Residue-level effects of sequence changes in a two-helix minibinder modelled against a DUF6197 family protein from Rhodococcus

The target was a DUF6197 family protein from Rhodococcus, and the sequence used may represent one domain of it. DUF denotes a domain of unknown function. The binder was a 66-residue minibinder whose contacts came from two helices, called helix 1 and helix 2 here. The structures and outcomes below were all computed, not measured; they are likely, but remain unverified in the laboratory.

Target sequence: MNFQIKVDLLNAANILETEGWGQEGYIISGDPEDSTYCYCAAGSILRAVGIPPENIDPDDYKGTAKQEDRFDRAMDALGVSLGLDPGYGFVNWNSLIPEWNDADDQTAGNVIASIRKAAGELK
Starting binder sequence: NKENEKILQRYANELAIIFQKIFNQVEAETEGLDEEIAEEIEEETEEKLEKEFNEEMDLAEKALSQ

Predicted structure:
Amino acid sequence: MNFQIKVDLLNAANILETEGWGQEGYIISGDPEDSTYCYCAAGSILRAVGIPPENIDPDDYKGTAKQEDRFDRAMDALGVSLGLDPGYGFVNWNSLIPEWNDADDQTAGNVIASIRKAAGELK
Amino acid sequence: NKENEKILQRYANELAIIFQKIFNQVEAETEGLDEEIAEEIEEETEEKLEKEFNEEMDLAEKALSQ
């Protein structure tokens, strides 16, 4: 399971690098003439686990149970790597990671590097 | 060495593209099977691909240190 999650994170970073990074939504409409999309960090993970763009909205998504389990586990790995775990056993990665992604001083490069770092830390 | 780390990261990124396609293909091929059999095949695939990934990364790292 950890290796599959590592691969999912590496491909999330690949998606951000090749398709585009954005803020304030899992999926962000790109050029209307181009039918391209940008993703936040979490949105790129949704794509990496195989959830297609038509099943991703700015604030929701729908995948199979296996896809959503992979997403949850990858979010956990990223959140832990970023040091966002508050340390008392309950965490809401679907709140904490978007807040990190949407920071005013955030950049695509830092998000991509952070996801790749999280993937590297998985054994 | 930071240049070697960039090369190794790029290689890992490219292996991940290949391995994701294999994972997705195996998941599709096992969808109609008994759950226990599908899980065993998926676990065996993960173990095989992890070994292959580690071997490829180790070979690349050794090649860069020469």

The site on the target was mostly helical. Its helices contributed Asn2, Phe3, Gln4, Lys6, Val7, Asp8, Leu10, Asn11, Asn14, Lys66, Arg70 and Arg116, and its loops contributed Met1 and Lys123. It therefore combined a greasy patch (Phe3, Val7, Leu10) with polar asparagines and several positive charges.

In the starting model, binder Phe19 and Phe23 on helix 1 and Leu49, Glu50 and Phe53 on helix 2 all packed against target Phe3. Binder Ala16 lay on target Leu10, and the backbones of binder Asn13 and Ala16 hydrogen-bonded to target Asn14 and Asn11. Binder Gln9 packed on target Arg116, Glu27 paired with Arg70, and Glu42 paired with Lys66. The side chain of binder Glu46 hydrogen-bonded to the target backbone from Met1 to Gln4. This design was the first parent, against which the first candidate was compared.

The first candidate carried p.Asn4Asp, near the start of helix 1. Here the swap was predicted to keep binding steady, and the parent was retained. Neither asparagine nor aspartate at this position had a steady contact with the target, which probably explains the small effect. Elsewhere, Gln20 gained packing on target Val7, while Glu46 lost its hydrogen bonds to the backbone of Met1 and Asn2.

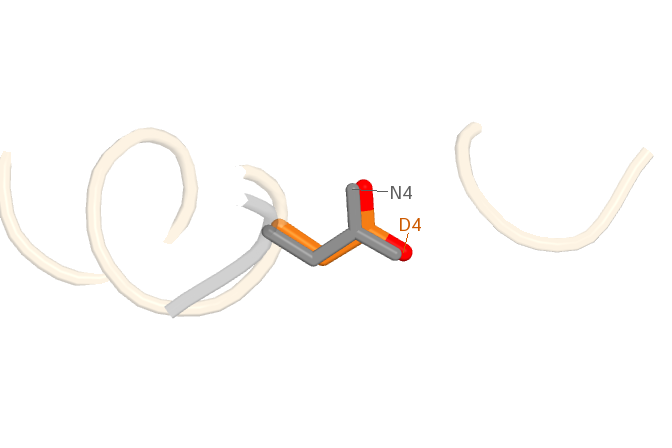
Close-up of p.Asn4Asp, with the old side chain in gray and the new one in orange; no target residue, which would be blue, is close enough to be drawn. Dashes in these pictures mark polar contacts in a single prediction; the text counts only contacts that most of the models share.

The second candidate combined p.Ala16Thr+p.Glu27Tyr on helix 1 with p.Glu50Gln on helix 2. With these in place, the binder appeared to underperform the parent by a wide margin in the model, and the parent was kept. Thr16 packed on target Val7 and Leu10, but the backbone hydrogen bond to Asn11 was gone. Tyr27 packed on Gln4, Lys66 and Arg70 and hydrogen-bonded to Gln4, yet it could not replace the charge pairing of Glu27 with Arg70. Gln50 still packed on Phe3. The share of each swap could not be separated here.

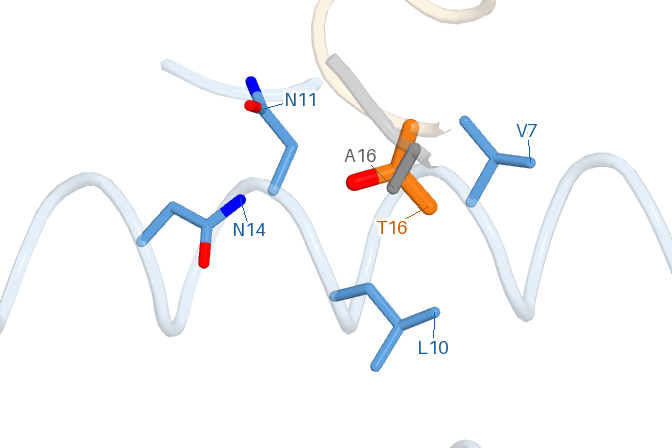
Close-up of p.Ala16Thr with target residues Val7, Leu10, Asn11 and Asn14.

The next candidate, p.Gln9Leu, changed a helix 1 residue that packed on target Arg116. Modelled in complex with the target, it was seemingly a weaker binder, and it was not carried forward. Leu9 still packed on Arg116, but a purely nonpolar side chain is probably a poorer partner for a charged one than glutamine. The Glu46 hydrogen bonds to the backbone of Met1 and Asn2 were also lost, although Asn13 gained side-chain contact with Asn14.

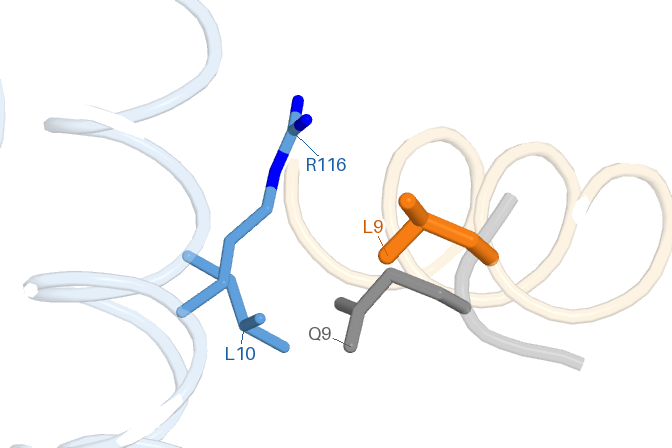
Close-up of p.Gln9Leu with target residues Leu10 and Arg116.

The fourth candidate, p.Phe53Arg, altered a helix 2 residue that packed on target Phe3 and Lys6. It was scored as strongly detrimental to predicted binding, so the parent stood. The model could not place Arg53 reliably, so no new contacts could be read. The likely reason is that a greasy aromatic was exchanged for a positive charge beside the positively charged Lys6.

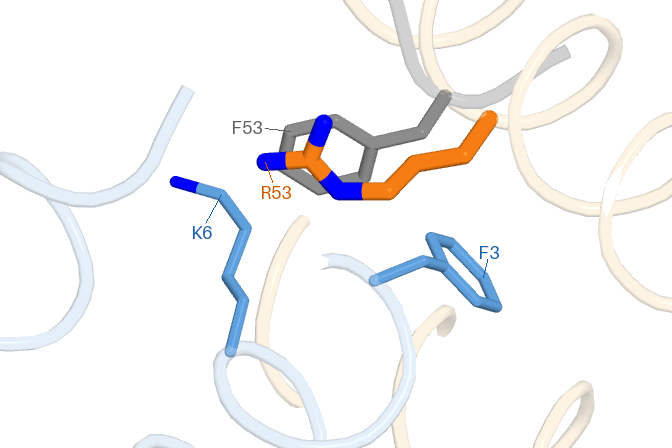
Close-up of p.Phe53Arg with target residues Phe3 and Lys6.

The fifth candidate carried p.Gln9Lys+p.Asn13Asp on helix 1 and p.Leu49Met on helix 2. Here the three swaps together were predicted to lower binding greatly, and they were dropped. In the parent these positions met Arg116, Asn14 and Phe3 of the target, respectively. None of the new side chains was placed with confidence. Lysine facing Arg116 would be expected to bring like charges together, but the result cannot be pinned on that swap alone.

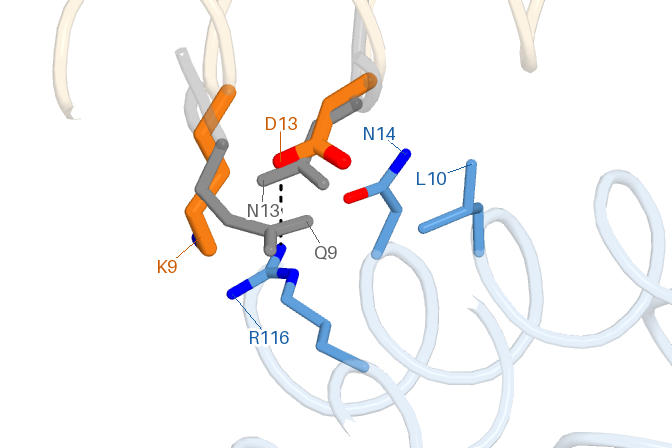
Close-up of p.Asn13Asp and p.Gln9Lys with target residues Leu10, Asn14 and Arg116.

The sixth candidate joined p.Phe19Tyr on helix 1 to p.Glu47Lys+p.Leu59Glu on helix 2. With these swaps in place, the binder appeared to outbind the parent in the model, and it became the new parent. Tyr19 kept the packing of Phe19 on target Phe3 and Val7, as its aromatic ring would allow. Positions 47 and 59 had no steady target contact before or after, and Phe53 lost its packing on Lys6. The contacts therefore do not explain the gain, nor show which swap produced it.

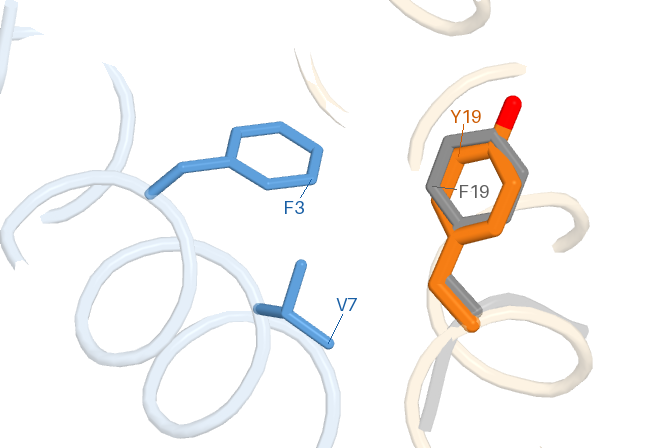
Close-up of p.Phe19Tyr with target residues Phe3 and Val7.

The seventh candidate made p.Asn13Val in this new parent. Modelled in complex with the target, it was seemingly a much weaker binder, and it was rejected. Asn13 on helix 1 had contributed a backbone hydrogen bond to target Asn14. Val13 packed on Asn14 without that bond, and a nonpolar side chain probably suits this polar neighbor poorly. Renewed packing of Phe53 on Lys6 did not offset the change.

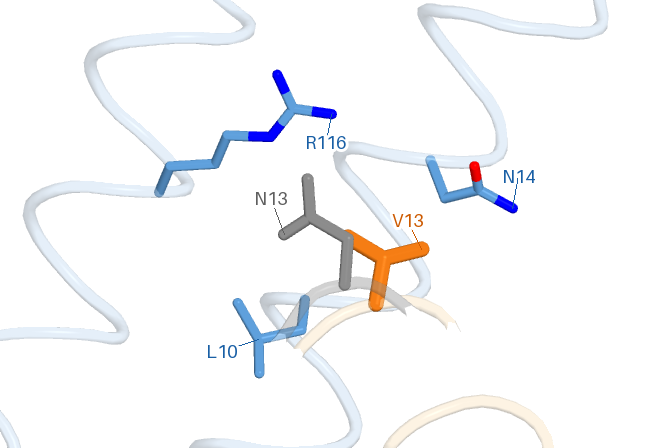
Close-up of p.Asn13Val with target residues Leu10, Asn14 and Arg116.

The eighth candidate placed p.Gln9Glu+p.Tyr19Phe+p.Asn24Pro on helix 1, the second of these restoring the starting residue. It was scored as heavily detrimental to predicted binding, and the parent was unchanged. Glu9 still packed on target Arg116, and Phe19 still packed on Phe3 and Val7. Asn24 had only grazed Val49 and Arg70, and Pro24 had no steady contact. Proline is poorly tolerated within helices, so it may have contributed, though no swap was tested alone here. Glu27 also moved its salt bridge from Arg70 to Lys66.

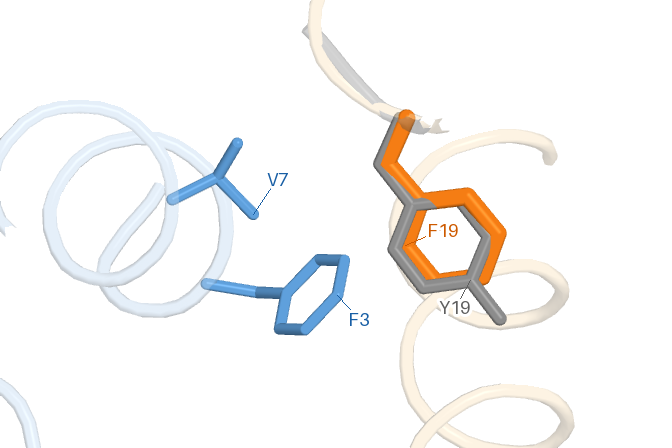
Close-up of p.Tyr19Phe with target residues Phe3 and Val7.

The ninth candidate tested p.Ala16Thr by itself. Here the swap was predicted to lower binding greatly, and the parent was kept. As in the earlier combination, Thr16 packed on target Val7 and Leu10 but lost the backbone hydrogen bond that Ala16 made to Asn11. The larger side chain probably fits less well at this close point of helix 1. New contacts between Asn13 and Asn14 did not compensate.

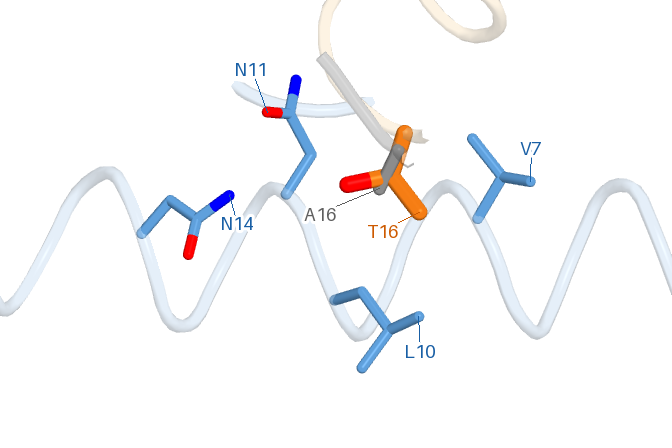
Close-up of p.Ala16Thr, tested alone, with target residues Val7, Leu10, Asn11 and Asn14.

The tenth candidate carried p.Glu46Arg+p.Leu49Gln+p.Glu50Lys, all on helix 2. With these in place, the binder appeared to underperform the parent in the model, and the swaps were not kept. Glu46 had hydrogen-bonded to the target backbone from Met1 to Gln4; Arg46 only packed on Gln4. Gln49 made slight contact with Phe3, where Leu49 had packed, probably because it is more polar. Lys50 kept its packing on Phe3 and gained a hydrogen bond to the backbone of Lys123. The combined result does not assign blame among the three.

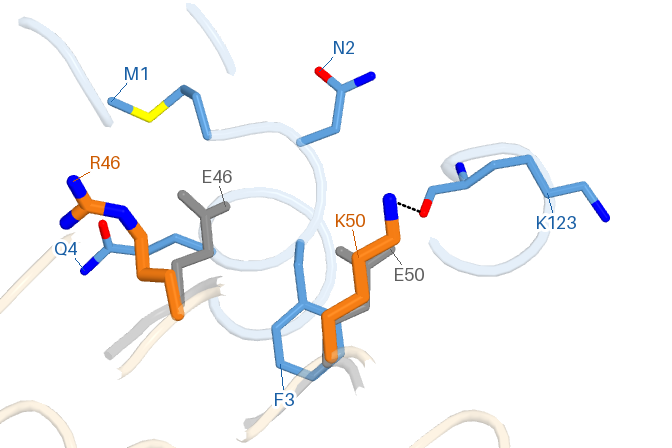
Close-up of p.Glu46Arg and p.Glu50Lys with target residues Met1, Asn2, Phe3, Gln4 and Lys123.

The eleventh candidate combined p.Ala12Thr on helix 1 with p.Glu46Tyr+p.Phe53Trp on helix 2. Modelled in complex with the target, it was seemingly a far weaker binder, and the parent remained in place. Thr12 packed on target Leu10, which Ala12 had only brushed, and Trp53 packed on Phe3 and Leu10. Tyr46, however, made only slight contact with Phe3 and Gln4. Loss of the charged Glu46 and its backbone hydrogen bonds is a plausible cost, but it was not isolated. Leu49 also lost its packing on Phe3.

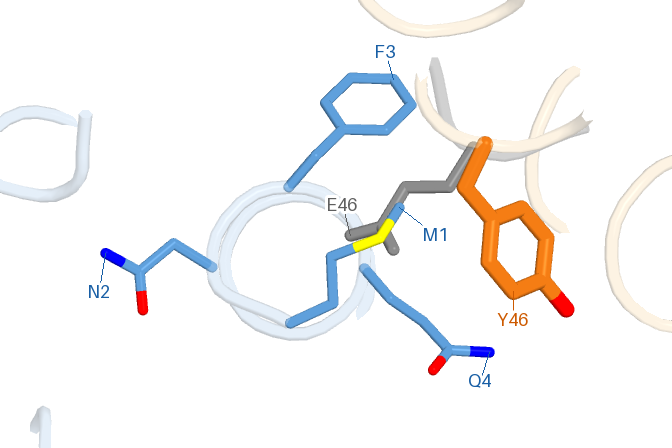
Close-up of p.Glu46Tyr with target residues Met1, Asn2, Phe3 and Gln4.

The twelfth candidate, p.Gln9Asn, shortened the helix 1 side chain that packed on target Arg116. It was scored as detrimental to predicted binding, and Gln9 was retained. Asn9 had no steady target contact. Asparagine keeps the amide group but is shorter, so reach was probably the difficulty.

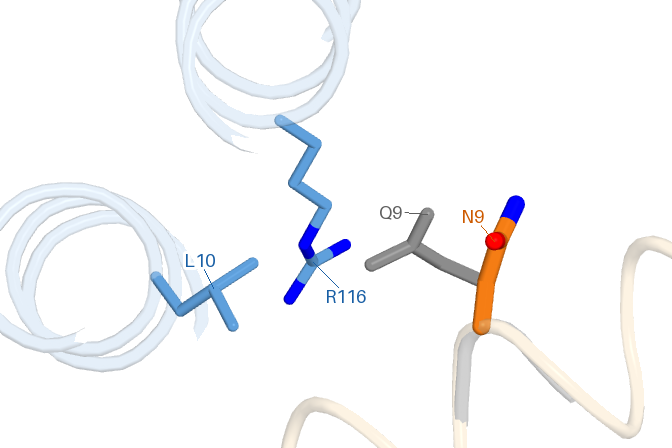
Close-up of p.Gln9Asn with target residues Leu10 and Arg116.

The thirteenth candidate carried p.Ala16Val+p.Gln20Ile on helix 1 and p.Leu49His on helix 2. Here the set was predicted to lower binding greatly, and it was discarded. In the parent, Gln20 packed on target Val7 and Asn11 and hydrogen-bonded to Asp8, Arg70 and the backbone of Ala48. Isoleucine cannot make such side-chain hydrogen bonds, which may explain part of the loss. None of the three new residues was placed reliably, so their separate effects are unknown.

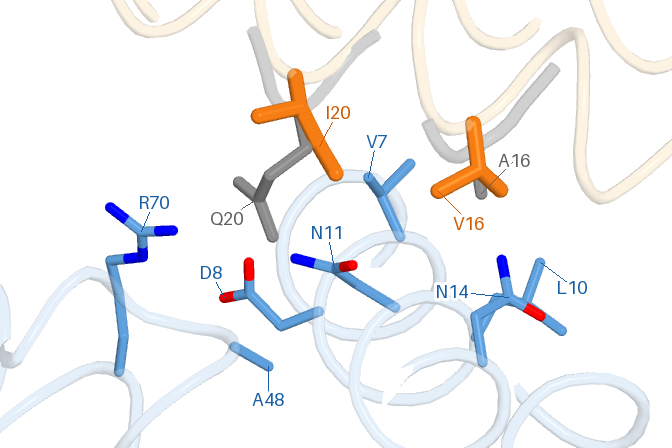
Close-up of p.Gln20Ile and p.Ala16Val with target residues Val7, Asp8, Leu10, Asn11, Asn14, Ala48 and Arg70.

The fourteenth candidate joined p.Ala12Gln+p.Phe23Asn on helix 1 to p.Glu50Lys on helix 2. With these in place, the binder appeared to fall far short of the parent in the model, which was kept. Phe23 had packed on target Phe3, Gln4 and Val7; Asn23 kept only a hydrogen bond to Gln4. Losing a large greasy side chain there probably hurt, although the other swaps may have contributed. Gln12 packed on Leu10, and Lys50 again reached the backbone of Lys123. The Glu27 salt bridge with Arg70 disappeared.

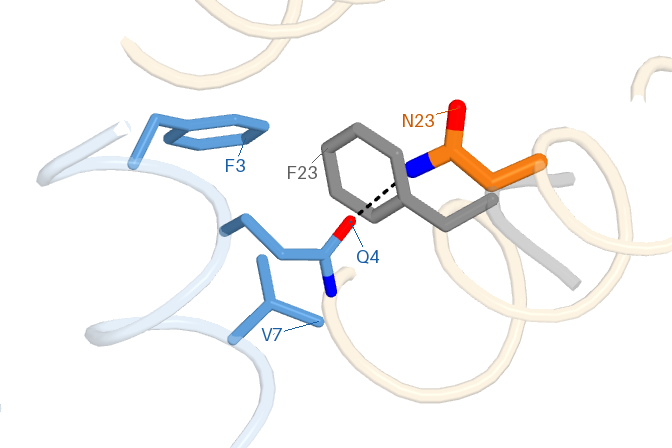
Close-up of p.Phe23Asn with target residues Phe3, Gln4 and Val7.

The fifteenth candidate, p.Ala12Phe, enlarged a helix 1 side chain that had only brushed target Leu10. Modelled in complex with the target, it was seemingly a much weaker binder, and Ala12 was kept. Phe12 did pack on Leu10, but Leu49 lost its packing on Phe3. The added bulk probably disturbed the fit between the two proteins.

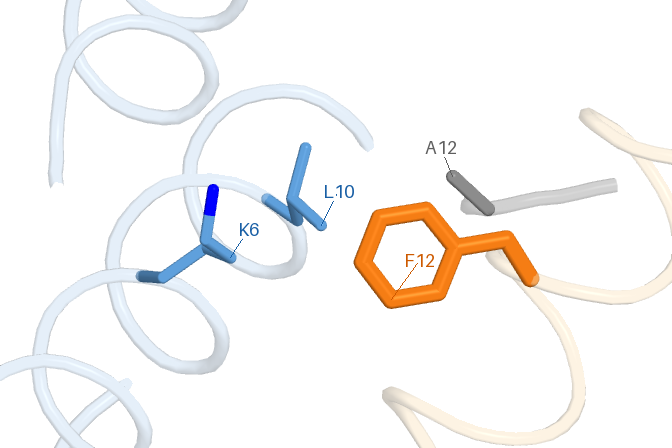
Close-up of p.Ala12Phe with target residues Lys6 and Leu10.

The sixteenth candidate made the single swap p.Phe23Met on helix 1. It was scored as beneficial to predicted binding and became the new parent. Met23 packed on target Gln4 and Val7 but no longer on Phe3. Methionine is nonpolar and flexible, so it may have kept the greasy contact while easing the fit. Gln20 and Glu46 gained contacts with Gln4, and Phe53 regained Lys6. In exchange, Tyr19 lost Val7, Gln20 lost the backbone of Ala48, and Glu27 lost its salt bridge with Arg70.

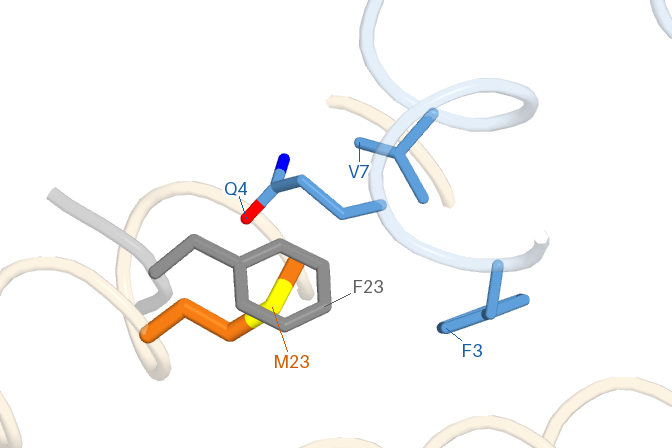
Close-up of p.Phe23Met with target residues Phe3, Gln4 and Val7.

The seventeenth candidate combined p.Ile17Met on helix 1 with p.Leu49Met+p.Phe53Leu on helix 2. Here the swaps were together predicted to lower binding greatly, and the parent was kept. Met17 gained a backbone hydrogen bond to target Asn11, whereas Ile17 had only grazed Asn11 and Asn14. Met49 had no steady contact, and Leu53 scarcely met Phe3, where Phe53 had packed on Phe3 and Lys6. The smaller, non-aromatic Leu53 probably covered less of the target. Met23 also lost its packing on Gln4 and Val7.

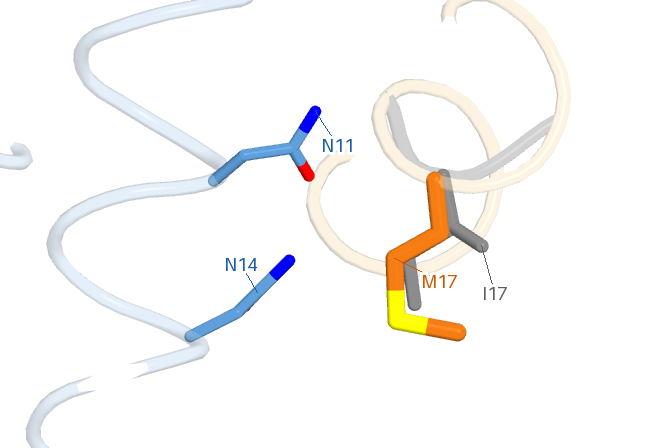
Close-up of p.Ile17Met with target residues Asn11 and Asn14.

The eighteenth candidate carried p.Gln9Leu+p.Asn13Ser on helix 1 and p.Glu50Ala on helix 2. With these in place, the binder appeared to underperform the parent in the model, and none was adopted. Leu9 only skimmed target Arg116 and Gly120, consistent with a nonpolar side chain being a poor match there. Ser13 kept the backbone hydrogen bond to Asn14, and Ala50 still packed on Phe3. Met23 lost its packing on Gln4 and Val7, but no single swap can be held responsible.

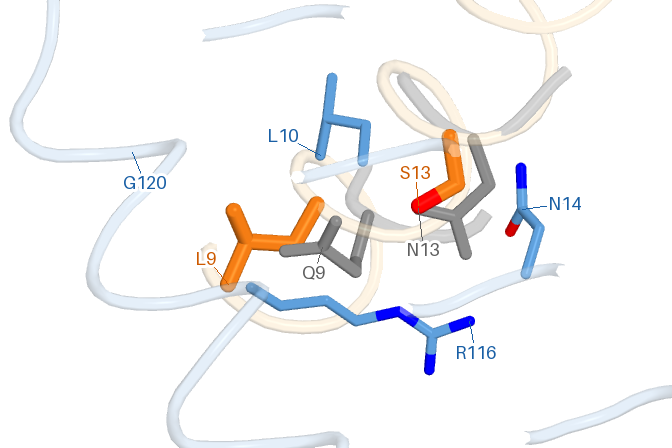
Close-up of p.Asn13Ser and p.Gln9Leu with target residues Leu10, Asn14, Arg116 and Gly120.

The nineteenth candidate combined p.Thr30Val on helix 1 with p.Glu39Asp+p.Lys51Arg on helix 2. Modelled in complex with the target, it was seemingly a stronger binder, and it replaced the parent. Asp39 formed a salt bridge with target Lys66, which Glu39 had not done. This pairing of opposite charges may account for the gain, but positions 30 and 51 changed too, without steady target contacts before or after.

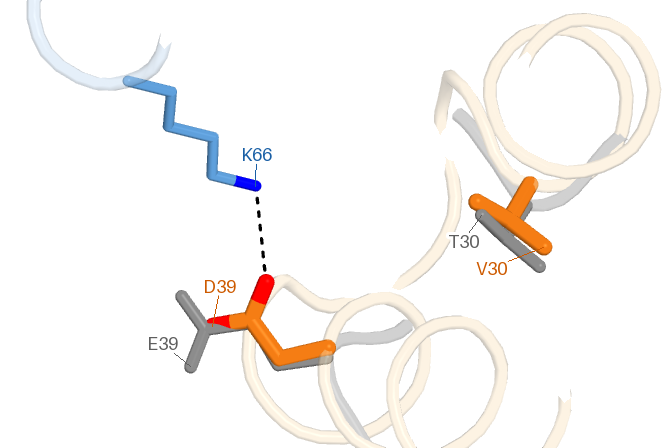
Close-up of p.Glu39Asp and p.Thr30Val with target residue Lys66.

That candidate was the best design overall, and its predicted binding was far better than that of the starting design. It differed from the start by p.Phe19Tyr+p.Phe23Met+p.Thr30Val+p.Glu39Asp+p.Glu47Lys+p.Lys51Arg+p.Leu59Glu.

Final binder sequence: NKENEKILQRYANELAIIYQKIMNQVEAEVEGLDEEIADEIEEETEKKLEREFNEEMDEAEKALSQ

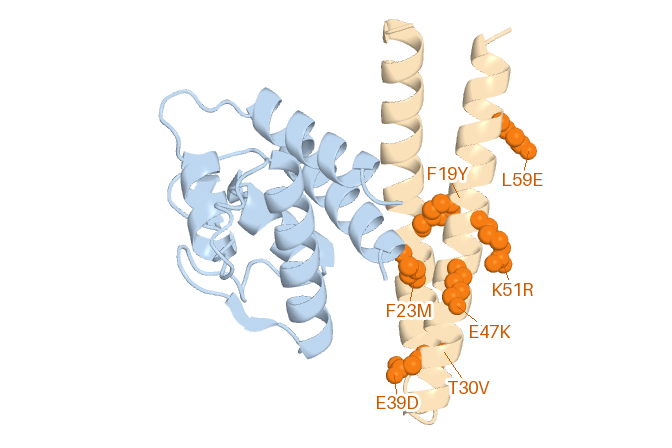
The whole final complex, with the target in pale blue, the binder in pale orange and the side chains that differ from the start as orange spheres.

Taken together, the predictions favor a binder that covers target Phe3 with greasy side chains while answering the surrounding positive charges. At binder position 53, phenylalanine was favored: arginine alone was much worse, and tryptophan and leucine fared badly in combinations. Position 23 favored a nonpolar side chain, with methionine ahead of phenylalanine in a direct comparison. Tyrosine at 19 kept the aromatic contact, but its own benefit was never isolated. Leucine at 49 was never improved upon, though every alternative came with other swaps.

Where helix 1 passes target Leu10 and Asn11, the predictions favor small residues. Phenylalanine at 12 and threonine at 16 were each much worse alone, despite gaining contacts, so extra contact did not guarantee better predicted binding. Asparagine at 13 was favored over valine, and glutamine at 9 over both leucine and asparagine, which suggests that both length and polarity matter opposite Arg116.

On helix 2, acidic residues appear to suit this target. Glu42 and Asp39 paired with Lys66 in the final model, and Glu46 held the target backbone near Phe3. Replacements at 46 and 50 accompanied weaker predictions, but always alongside other swaps. The predictions therefore advise against bulk at 12 and 16, a positive charge at 53, and a nonpolar or shortened side chain at 9.